# Designing a nanobody against an iron ABC transporter

The target is an iron ABC transporter, possibly just one domain of it.

Target sequence: MINVKNLSFSIGTRPLFDSLSFSVPEGQVCAVLGANGRGKTTLLRLILGLDACQQGEIELAADAAFVPQLAESPFSYDVATMVSMGRVRRLPWYAVPGKKDREIVAECLAWLGLSMLAEQPFNRLSGGEKQRVMIARALACEPRILLLDEPTSALDLHNQDNVLSVLKTLAAERGMTILFTSHSPQHALHVADYALMLWPGSGAEFGQVPQAITEERLQRLYQIPIALTDVVREARAVRGVVPLFR

Starting nanobody, numbered sequentially along the chain: QVQLVESGGGLVQAGGSLRLSCAVSGRISSASPMGWFRQAPGKEREFVATIFSLLGIRLYADSVKGRFTISRDTAKNMVFLQMNSLKIEDTALYYCAVEQLYDGPFGGLVPGDVYWGQGTQVTVSS

The two are predicted to dock like this:
């Protein structure tokens, strides 16, 4: 569904990717892991065609939608307006959103538990509510591929759990192909089928979760010792990622 | 380079009216929303009104609903704020802004940079 072949890209003289190849099958979830500043957002921009590849090829087998990292905006759109932005590419150049588009927006809002917030200003929402609105906007595009940039950053644990649950449900129940960037290996362990690990420098490795996520690889990614430990609580087993700070 | 120039501010008695204008020069998509914001002394800048012609939408802050009307002349790249029934608390420096939207290949509009004018003063006296 997402195919990247021999991608090379540099910013000035600094290489970010050197002959990067990977593919995400239909309905699968891939987490892109790496340190801040490594090039995770740049990879998403290249996949979206916002920046041109210098070498290699990128193919998307279906329409994609993008959920950017949350940012403050001075404009006070209401929630319904924010989600309606997802419909614009489905309209003739001479039209505004009509009845069909309003129905799709309402369905996206309902699915994400936002119907009661439709007339509220986006900027008054909690961070978790804002993130769900951004996902609803992307879903209003009616995509088969969803690309998310740091979808859980700046959220408390409760809202991180909600966003991760939405991603799992989209993949499992709607067959959505998902690629998201994160600096949390624990989130990748929870929801991803594949991990793309962007090593310091320009190298990378792609593998299946959980096998690809090891203490050695996490130490290489983040440059500190990291322990993996299994926690069992009432028939639930969860793998914890424990940074061993000095 | 995108530049915004506001005009039409001034001194007015409570209950009066003013019409603010904002002229935009430079390259801005006609799809980009435009809006009015205000900042009273010692306070943070606050939203007043937005017009998003592409979506057929006008939005207003609760404090100005029913009193202010935003409109746009896309051919002339101008936006207007008609302010009626002015109150002392409407006294502020009023800014025009545009949020440049980028039409991406992945569907939907992506918010980009926000460009601001220098502001025009509105003073409401008792």
């Amino acid at each position: 569904m997402i195919n990247v072949k021999n991608l090379s890209f540099s910013i000035g003289t600094r290489p970010l990717f050197d002959s990067l190849s990977f593919s995400v099958p239909e309905g699968q979830v891939c987490a892109v892991l790496g340190a801040n500043g490594r090039g995770k957002t740049t990879l998403l921009r290249l996949i979206l065609g916002l920046d041109a590849c210098q070498q290699g090829e990128i193919e998307l087998a279906a329409d994609a939608a993008f959920v950017p990292q949350l940012a403050e905006s001075p404009f006070s759109y209401d929630v319904a307006t924010m989600v309606s932005m997802g419909r614009v590419r489905r309209l003739p150049w001479y039209a505004v959103p009509g009845k069909k588009d309003r129905e799709i927006v309402a369905e996206c809002l309902a699915w994400l538990g936002l119907s009661m917030l439709a007339e509220q200003p986006f900027n008054r929402l909690s961070g978790g509510e804002k993130q769900r609105v951004m996902i609803a906007r992307a879903l209003a595009c009616e995509p088969r591929i969803l690309l998310l940039d740091e979808p859980t950053s700046a959220l408390d644990l409760h809202n991180q759990d909600n966003v991760l649950s939405v991603l799992k449900t989209l993949a499992a129940e709607r067959g959505m192909t998902i690629l998201f960037t994160s600096h949390s290996p624990q989130h990748a362990l929870h929801v991803a089928d594949y991990a793309l690990m962007l090593w310091p420098g320009s190298g990378a490795e792609f593998g299946q979760v959980p096998q690809a996520i090891t203490e050695e690889r996490l130490q290489r990614l983040y440059q500190i010792p990291i322990a993996l430990t299994d926690v069992v609580r009432e028939a639930r087993a969860v793998r914890g990622v424990v940074p061993l700070f000095r | 380079q995108v530049q915004l120039v506001e005009s039409g501010g001034g001194l007015v008695q409570a209950g009066g009216s003013l019409r603010l204008s904002c002229a935009v020069s430079g390259r801005i998509s006609s799809a980009s929303p435009m809006g009015w914001f205000r900042q009273a002394p010692g306070k943070e800048r606050e939203f007043v009104a937005t017009i998003f012609s592409l979506l057929g939408i006008r939005l207003y802050a609760d404090s100005v609903k029913g009193r202010f009307t935003i409109s746009r002349d896309t051919a002339k790249n101008m936006v207007f704020l008609q302010m009626n029934s002015l109150k002392i608390e409407d006294t502020a420096l009023y800014y025009c802004a545009v949020e440049q939207l980028y039409d991406g290949p992945f569907g939907g509009l992506v918010p980009g940079d926000v460009y601001w004018g220098q502001g025009t003063q509105v003073t409401v006296s008792s």

All structures and effects on binding described here are computed predictions, not measurements.

## Glu99Gly and Val114Ala

What happens when two CDR3 side chains shrink?

Result: Binding is predicted to weaken sharply, and the model cannot place the nanobody reliably. In the parent sequence, Glu99 rests on the target's Phe75 and hydrogen-bonds to its Tyr77, while Val114 meets its Pro74. Trimming either could cost those contacts.

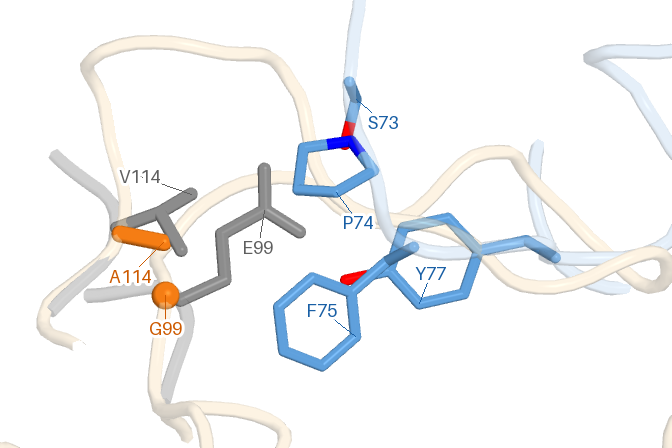
Glu99Gly and Val114Ala, overlaid on the parent pose near target Pro74, Phe75 and Tyr77, with old side chains gray, new ones orange and target residues blue. Each close-up shows one of several predicted models, with close polar atoms joined by dashes; the text counts only contacts that most of the models share.

## Gly35Asn and Ile57Asn

How does asparagine fare in CDR1 and CDR2?

Result: The pair is expected to hurt binding, leaving the pose uncertain. Gly35 grazes the target's Phe75, and Ile57 lies against its Thr81. Crowding at 35 or lost hydrophobic packing at 57 could be responsible.

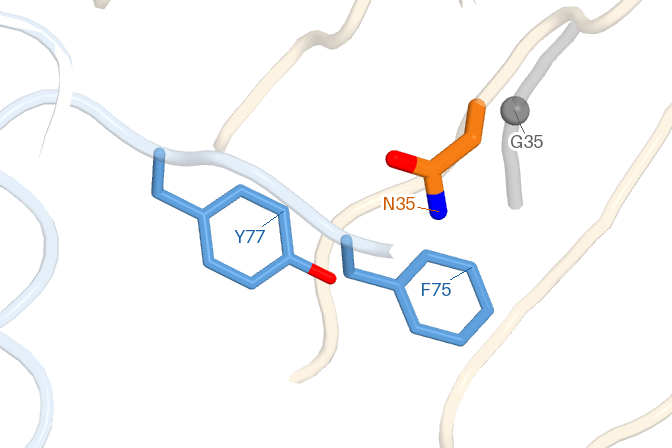
Gly35Asn beside target Phe75 and Tyr77.

## Leu55Pro and Gly104Val

What do proline in CDR2 and valine in CDR3 do?

Result: The modelled interaction gets weaker. Leu55 packs against the target's Ser84 and Pro97, whereas proline only brushes Thr81 and Val96. Val104 reaches target Leu48 and Leu50, where glycine had no steady contact, but the binder's Phe106 loses its hold on Leu48. The losses apparently outweigh this and other new packing.

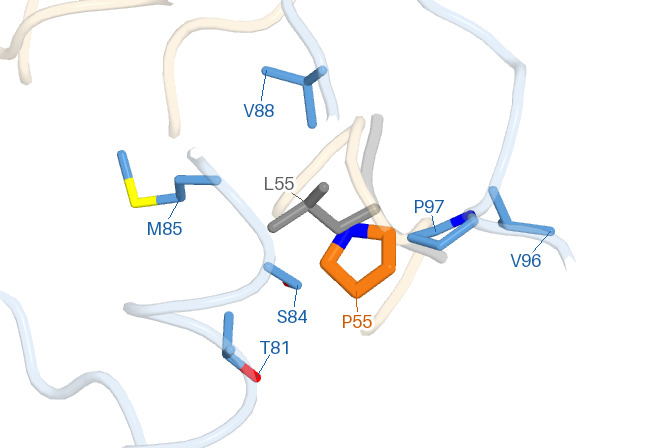
Leu55Pro among target Thr81, Ser84, Val96 and Pro97.

## Gly108Pro

Does a stiffer residue in CDR3 matter?

Result: Predicted binding is essentially unchanged. Proline trades glycine's faint contacts around target Met85 and Arg89 for packing on Ala65 and Cys141. Hydrogen bonds also appear from binder Glu99 to target Ser73 and between the backbones of binder Gly107 and target Ala64. Why these bring no gain is unclear, and Gly108 stays.

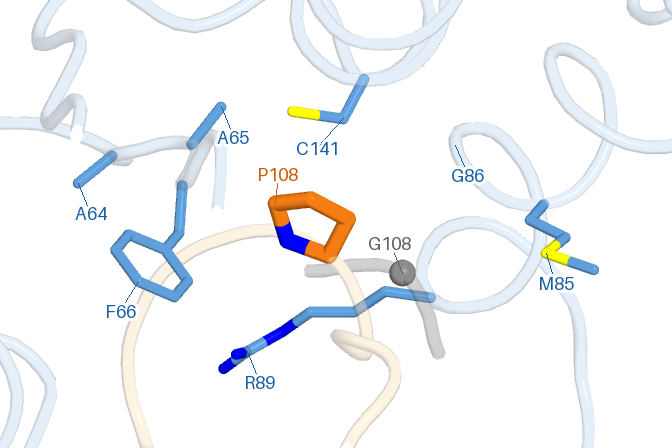
Gly108Pro near target Ala65, Met85, Arg89 and Cys141.

## Glu99Arg and Val114Ala

What if a charge reversal at 99 accompanies the alanine at 114?

Result: This design is expected to be a much weaker binder, with no dependable pose. Arginine may be unable to reproduce glutamate's hydrogen bond to target Tyr77, although reduced packing between residue 114 and target Pro74 could also explain it.

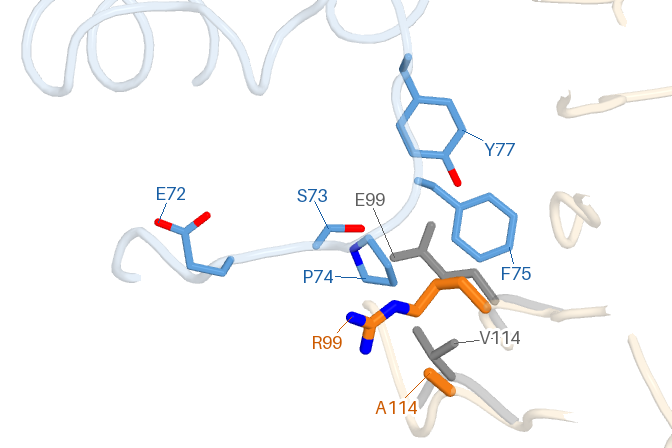
Glu99Arg and Val114Ala, overlaid on the parent pose near target Ser73, Pro74, Phe75 and Tyr77.

## Gly35Lys

How does lysine alone do at this CDR1 position?

Result: It is predicted to bind far worse, and no clear binding mode emerges. This single replacement shows that position 35 matters despite glycine's minimal contact with target Phe75. Glycine probably leaves room for that ring, where a long, charged side chain fits badly.

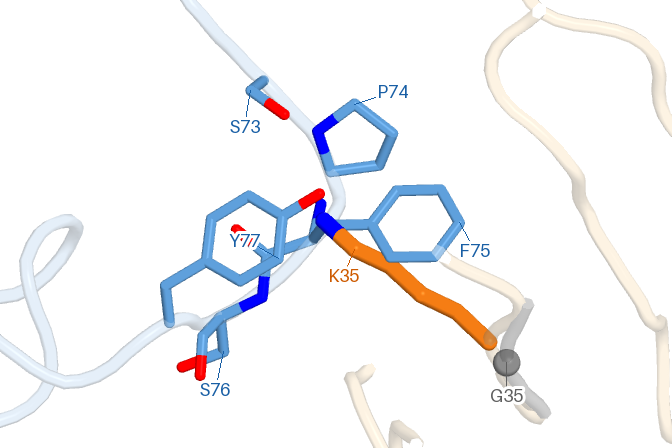
Gly35Lys, overlaid on the parent pose near target Phe75 and Tyr77.

## Gly35His and Gly104Arg

What follows when glycines in CDR1 and CDR3 become histidine and arginine?

Result: The modelled interaction gets much weaker, and the pose becomes unreliable. Histidine may crowd target Phe75, as lysine seems to. Gly104 has no stable contact to lose, but arginine's bulk and charge could add to the damage.

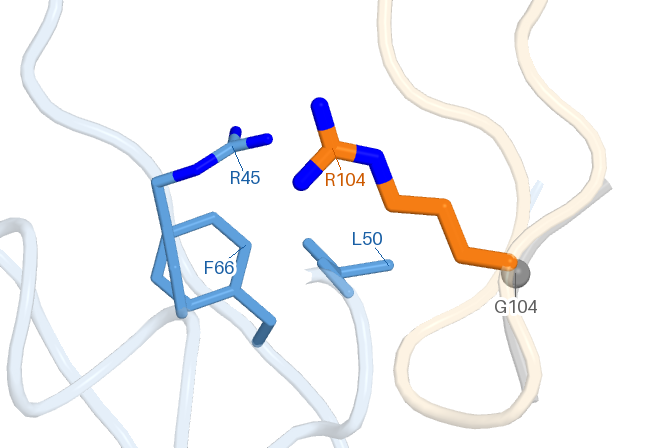
Gly104Arg near target Arg45, Leu50 and Phe66.

## Met34Ala and Glu99Val

What is the effect of small hydrophobic residues at 34 in CDR1 and 99 in CDR3?

Result: They are expected to hurt binding greatly, with no convincing placement on the target. Valine cannot make Glu99's side-chain hydrogen bond to target Tyr77. Met34 only skims target Phe75, but this position usually supports the nanobody's core, so either replacement may be at fault.

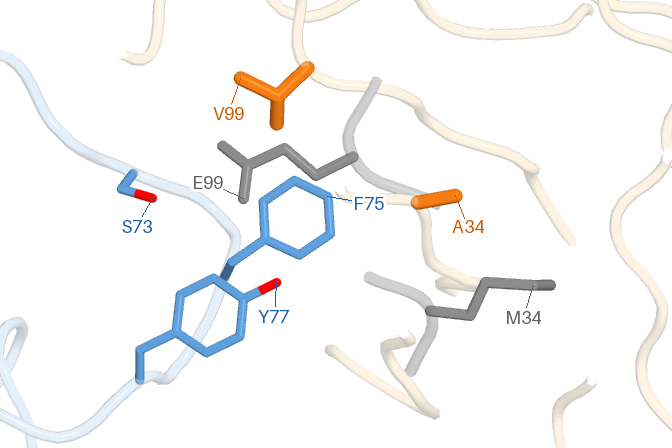
Glu99Val and Met34Ala near target Ser73, Phe75 and Tyr77.

## Leu54Arg

What happens when a CDR2 leucine becomes arginine?

Result: This replacement is predicted to strengthen binding, and it joins the parent sequence. Leucine simply leans on target Val88. Arginine keeps that contact, adds Trp93, and hydrogen-bonds to the backbone of Val88, Leu91 and Ala95. Its long stem and hydrogen-donating tip seem well suited to the carbonyls of this helix end and loop. Binder Leu55 and Leu109 also gain packing on target Met85, and Glu99 bonds to target Ser73.

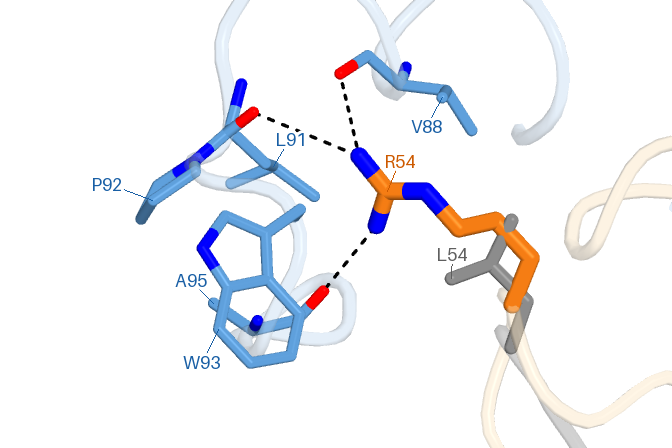
Leu54Arg among target Val88, Leu91, Trp93 and Ala95.

## Gly35Leu and Leu109Met

How do leucine in CDR1 and methionine in CDR3 fare together?

Result: The design is predicted to bind far worse than the parent sequence, without a trustworthy pose. Leu109 sits against target Met85 and Val88, and methionine might disturb that fit. However, every side chain tried at 35 accompanies a predicted loss, which suggests a shortage of space there whatever the chemistry.

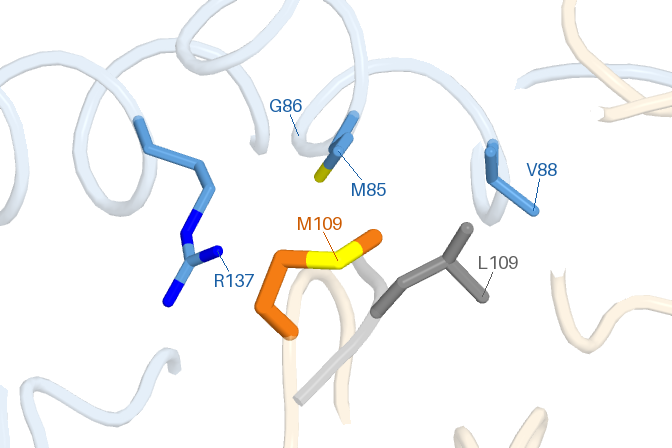
Leu109Met near target Met85, Val88 and Arg137.

## Pro33Trp and Gly107Asp

What do tryptophan in CDR1 and aspartate in CDR3 bring?

Result: Binding is predicted to weaken greatly, and the model settles on no firm pose. Pro33 packs against target Tyr77, where tryptophan may be too large. Gly107 lightly touches target Ala64 and Arg89, and aspartate could strain the loop despite the nearby positive charge.

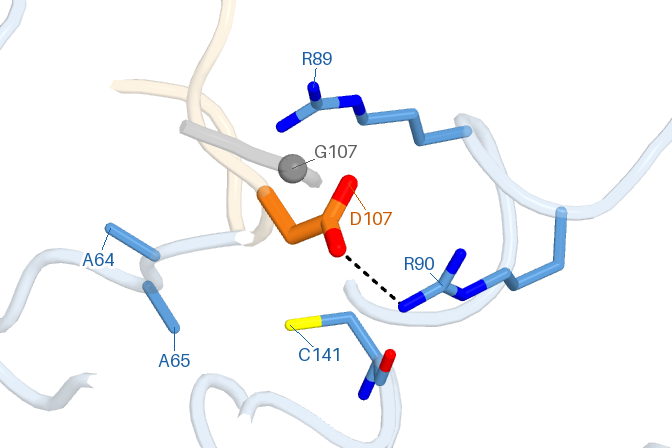
Gly107Asp near target Ala64 and Arg89.

## Phe106Asn

What if an aromatic CDR3 residue becomes small and polar?

Result: The modelled interaction gets stronger, and Asn106 is carried forward. Phenylalanine offers only packing on target Leu48. Asparagine retains it, hydrogen-bonds to the backbone of Ile47, and forms backbone-to-backbone bonds with Leu48 and Ala64. The smaller side chain plausibly lets the loop settle against the target's main chain.

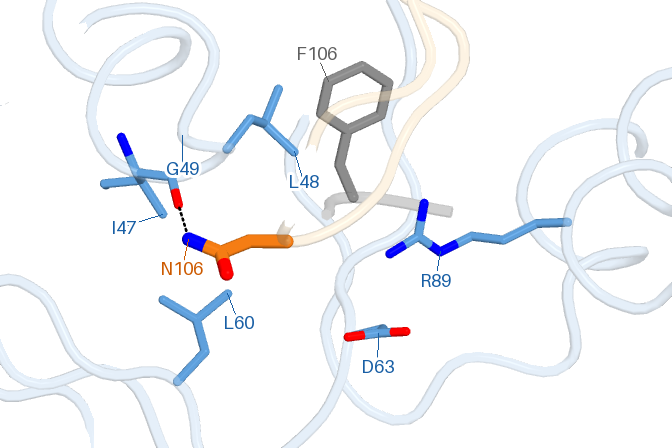
Phe106Asn near target Ile47, Leu48 and Leu60, with the old binder overlaid on the new pose.

## Asp103Glu and Pro111Glu

How do two glutamates in CDR3 affect the design?

Result: The pair is expected to help binding, and both enter the parent sequence. Glu103 preserves aspartate's salt bridge to target Arg89, and its longer side chain also packs against that arginine. Glu111 exchanges proline's contact with target Pro68 for a salt bridge to Arg137. Charge complementarity is a likely explanation, though neither replacement is tested alone.

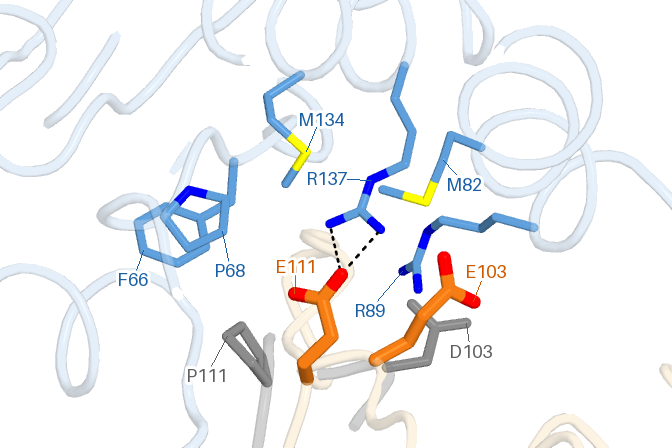
Asp103Glu and Pro111Glu near target Pro68, Arg89 and Arg137.

## Pro33Val and Thr50Leu

What comes of valine in CDR1 and leucine in CDR2?

Result: This design is expected to be a stronger binder and becomes the parent sequence. Previously, Pro33 meets only target Tyr77 and Thr50 only Phe75. Now both new residues pack on both rings, suggesting that moderately sized hydrophobic side chains together fill this space better. Binder Arg54, Leu59 and Leu101 also gain contacts with target Leu91, Asp78 and Met85, respectively.

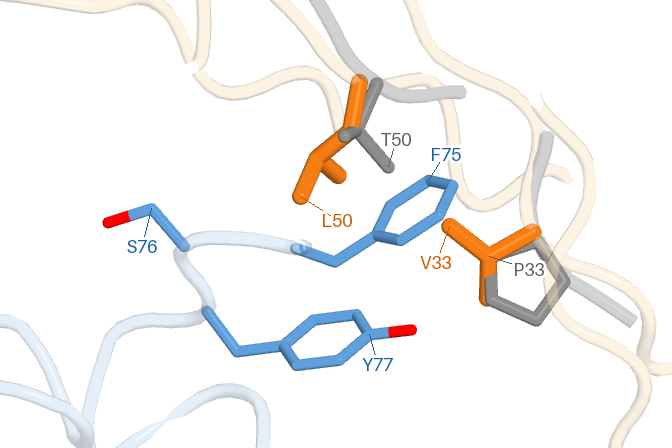
Pro33Val and Thr50Leu beside target Phe75 and Tyr77.

## Phe52Met

Does swapping a CDR2 ring for a flexible chain make a difference?

Result: The modelled interaction stays about the same, so Phe52 remains. Both side chains pack on target Met85, which suggests that this contact does not require an aromatic ring.

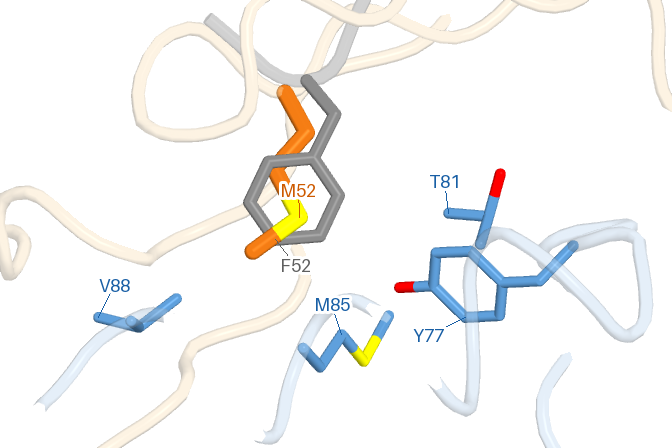
Phe52Met near target Tyr77 and Met85.

## What this target wants from a binder

The best design carries Pro33Val, Thr50Leu, Leu54Arg, Asp103Glu, Phe106Asn and Pro111Glu. It is predicted to bind far better than the starting nanobody, with a confidently modelled interface.

Final sequence: QVQLVESGGGLVQAGGSLRLSCAVSGRISSASVMGWFRQAPGKEREFVALIFSRLGIRLYADSVKGRFTISRDTAKNMVFLQMNSLKIEDTALYYCAVEQLYEGPNGGLVEGDVYWGQGTQVTVSS

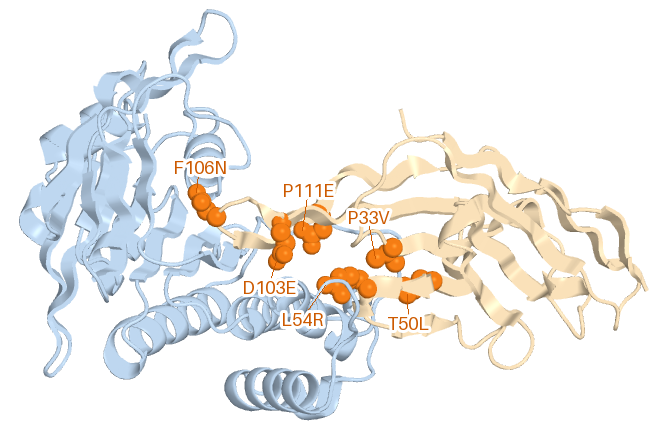
The final complex, with the target pale blue, the binder pale orange and side chains that differ from the start shown as orange spheres.

The predictions favor a hydrophobic cradle for the target's Pro74, Phe75 and Tyr77, built from binder Val33, Phe37, Leu50, Leu59, Ala97, Val114 and Trp116. Within it, Glu99 hydrogen-bonds to target Ser73 and Tyr77. Hydrophobic binder residues at 52, 55, 57, 101 and 109 cover the helix bearing target Thr81 and Met85.

Elsewhere, they favor well-placed polar side chains. Binder Arg54 bonds to the backbone of target Leu91, Pro92 and Ala95, and Asn106 to that of Ile47, Leu48 and Ala64. Glutamates at 103 and 111 pair with target Arg89 and Arg137.

The clearest thing to avoid is a larger residue at binder position 35. The predictions also argue for keeping Glu99 and Leu55 and avoiding great bulk at 33, although those lessons come only from paired replacements.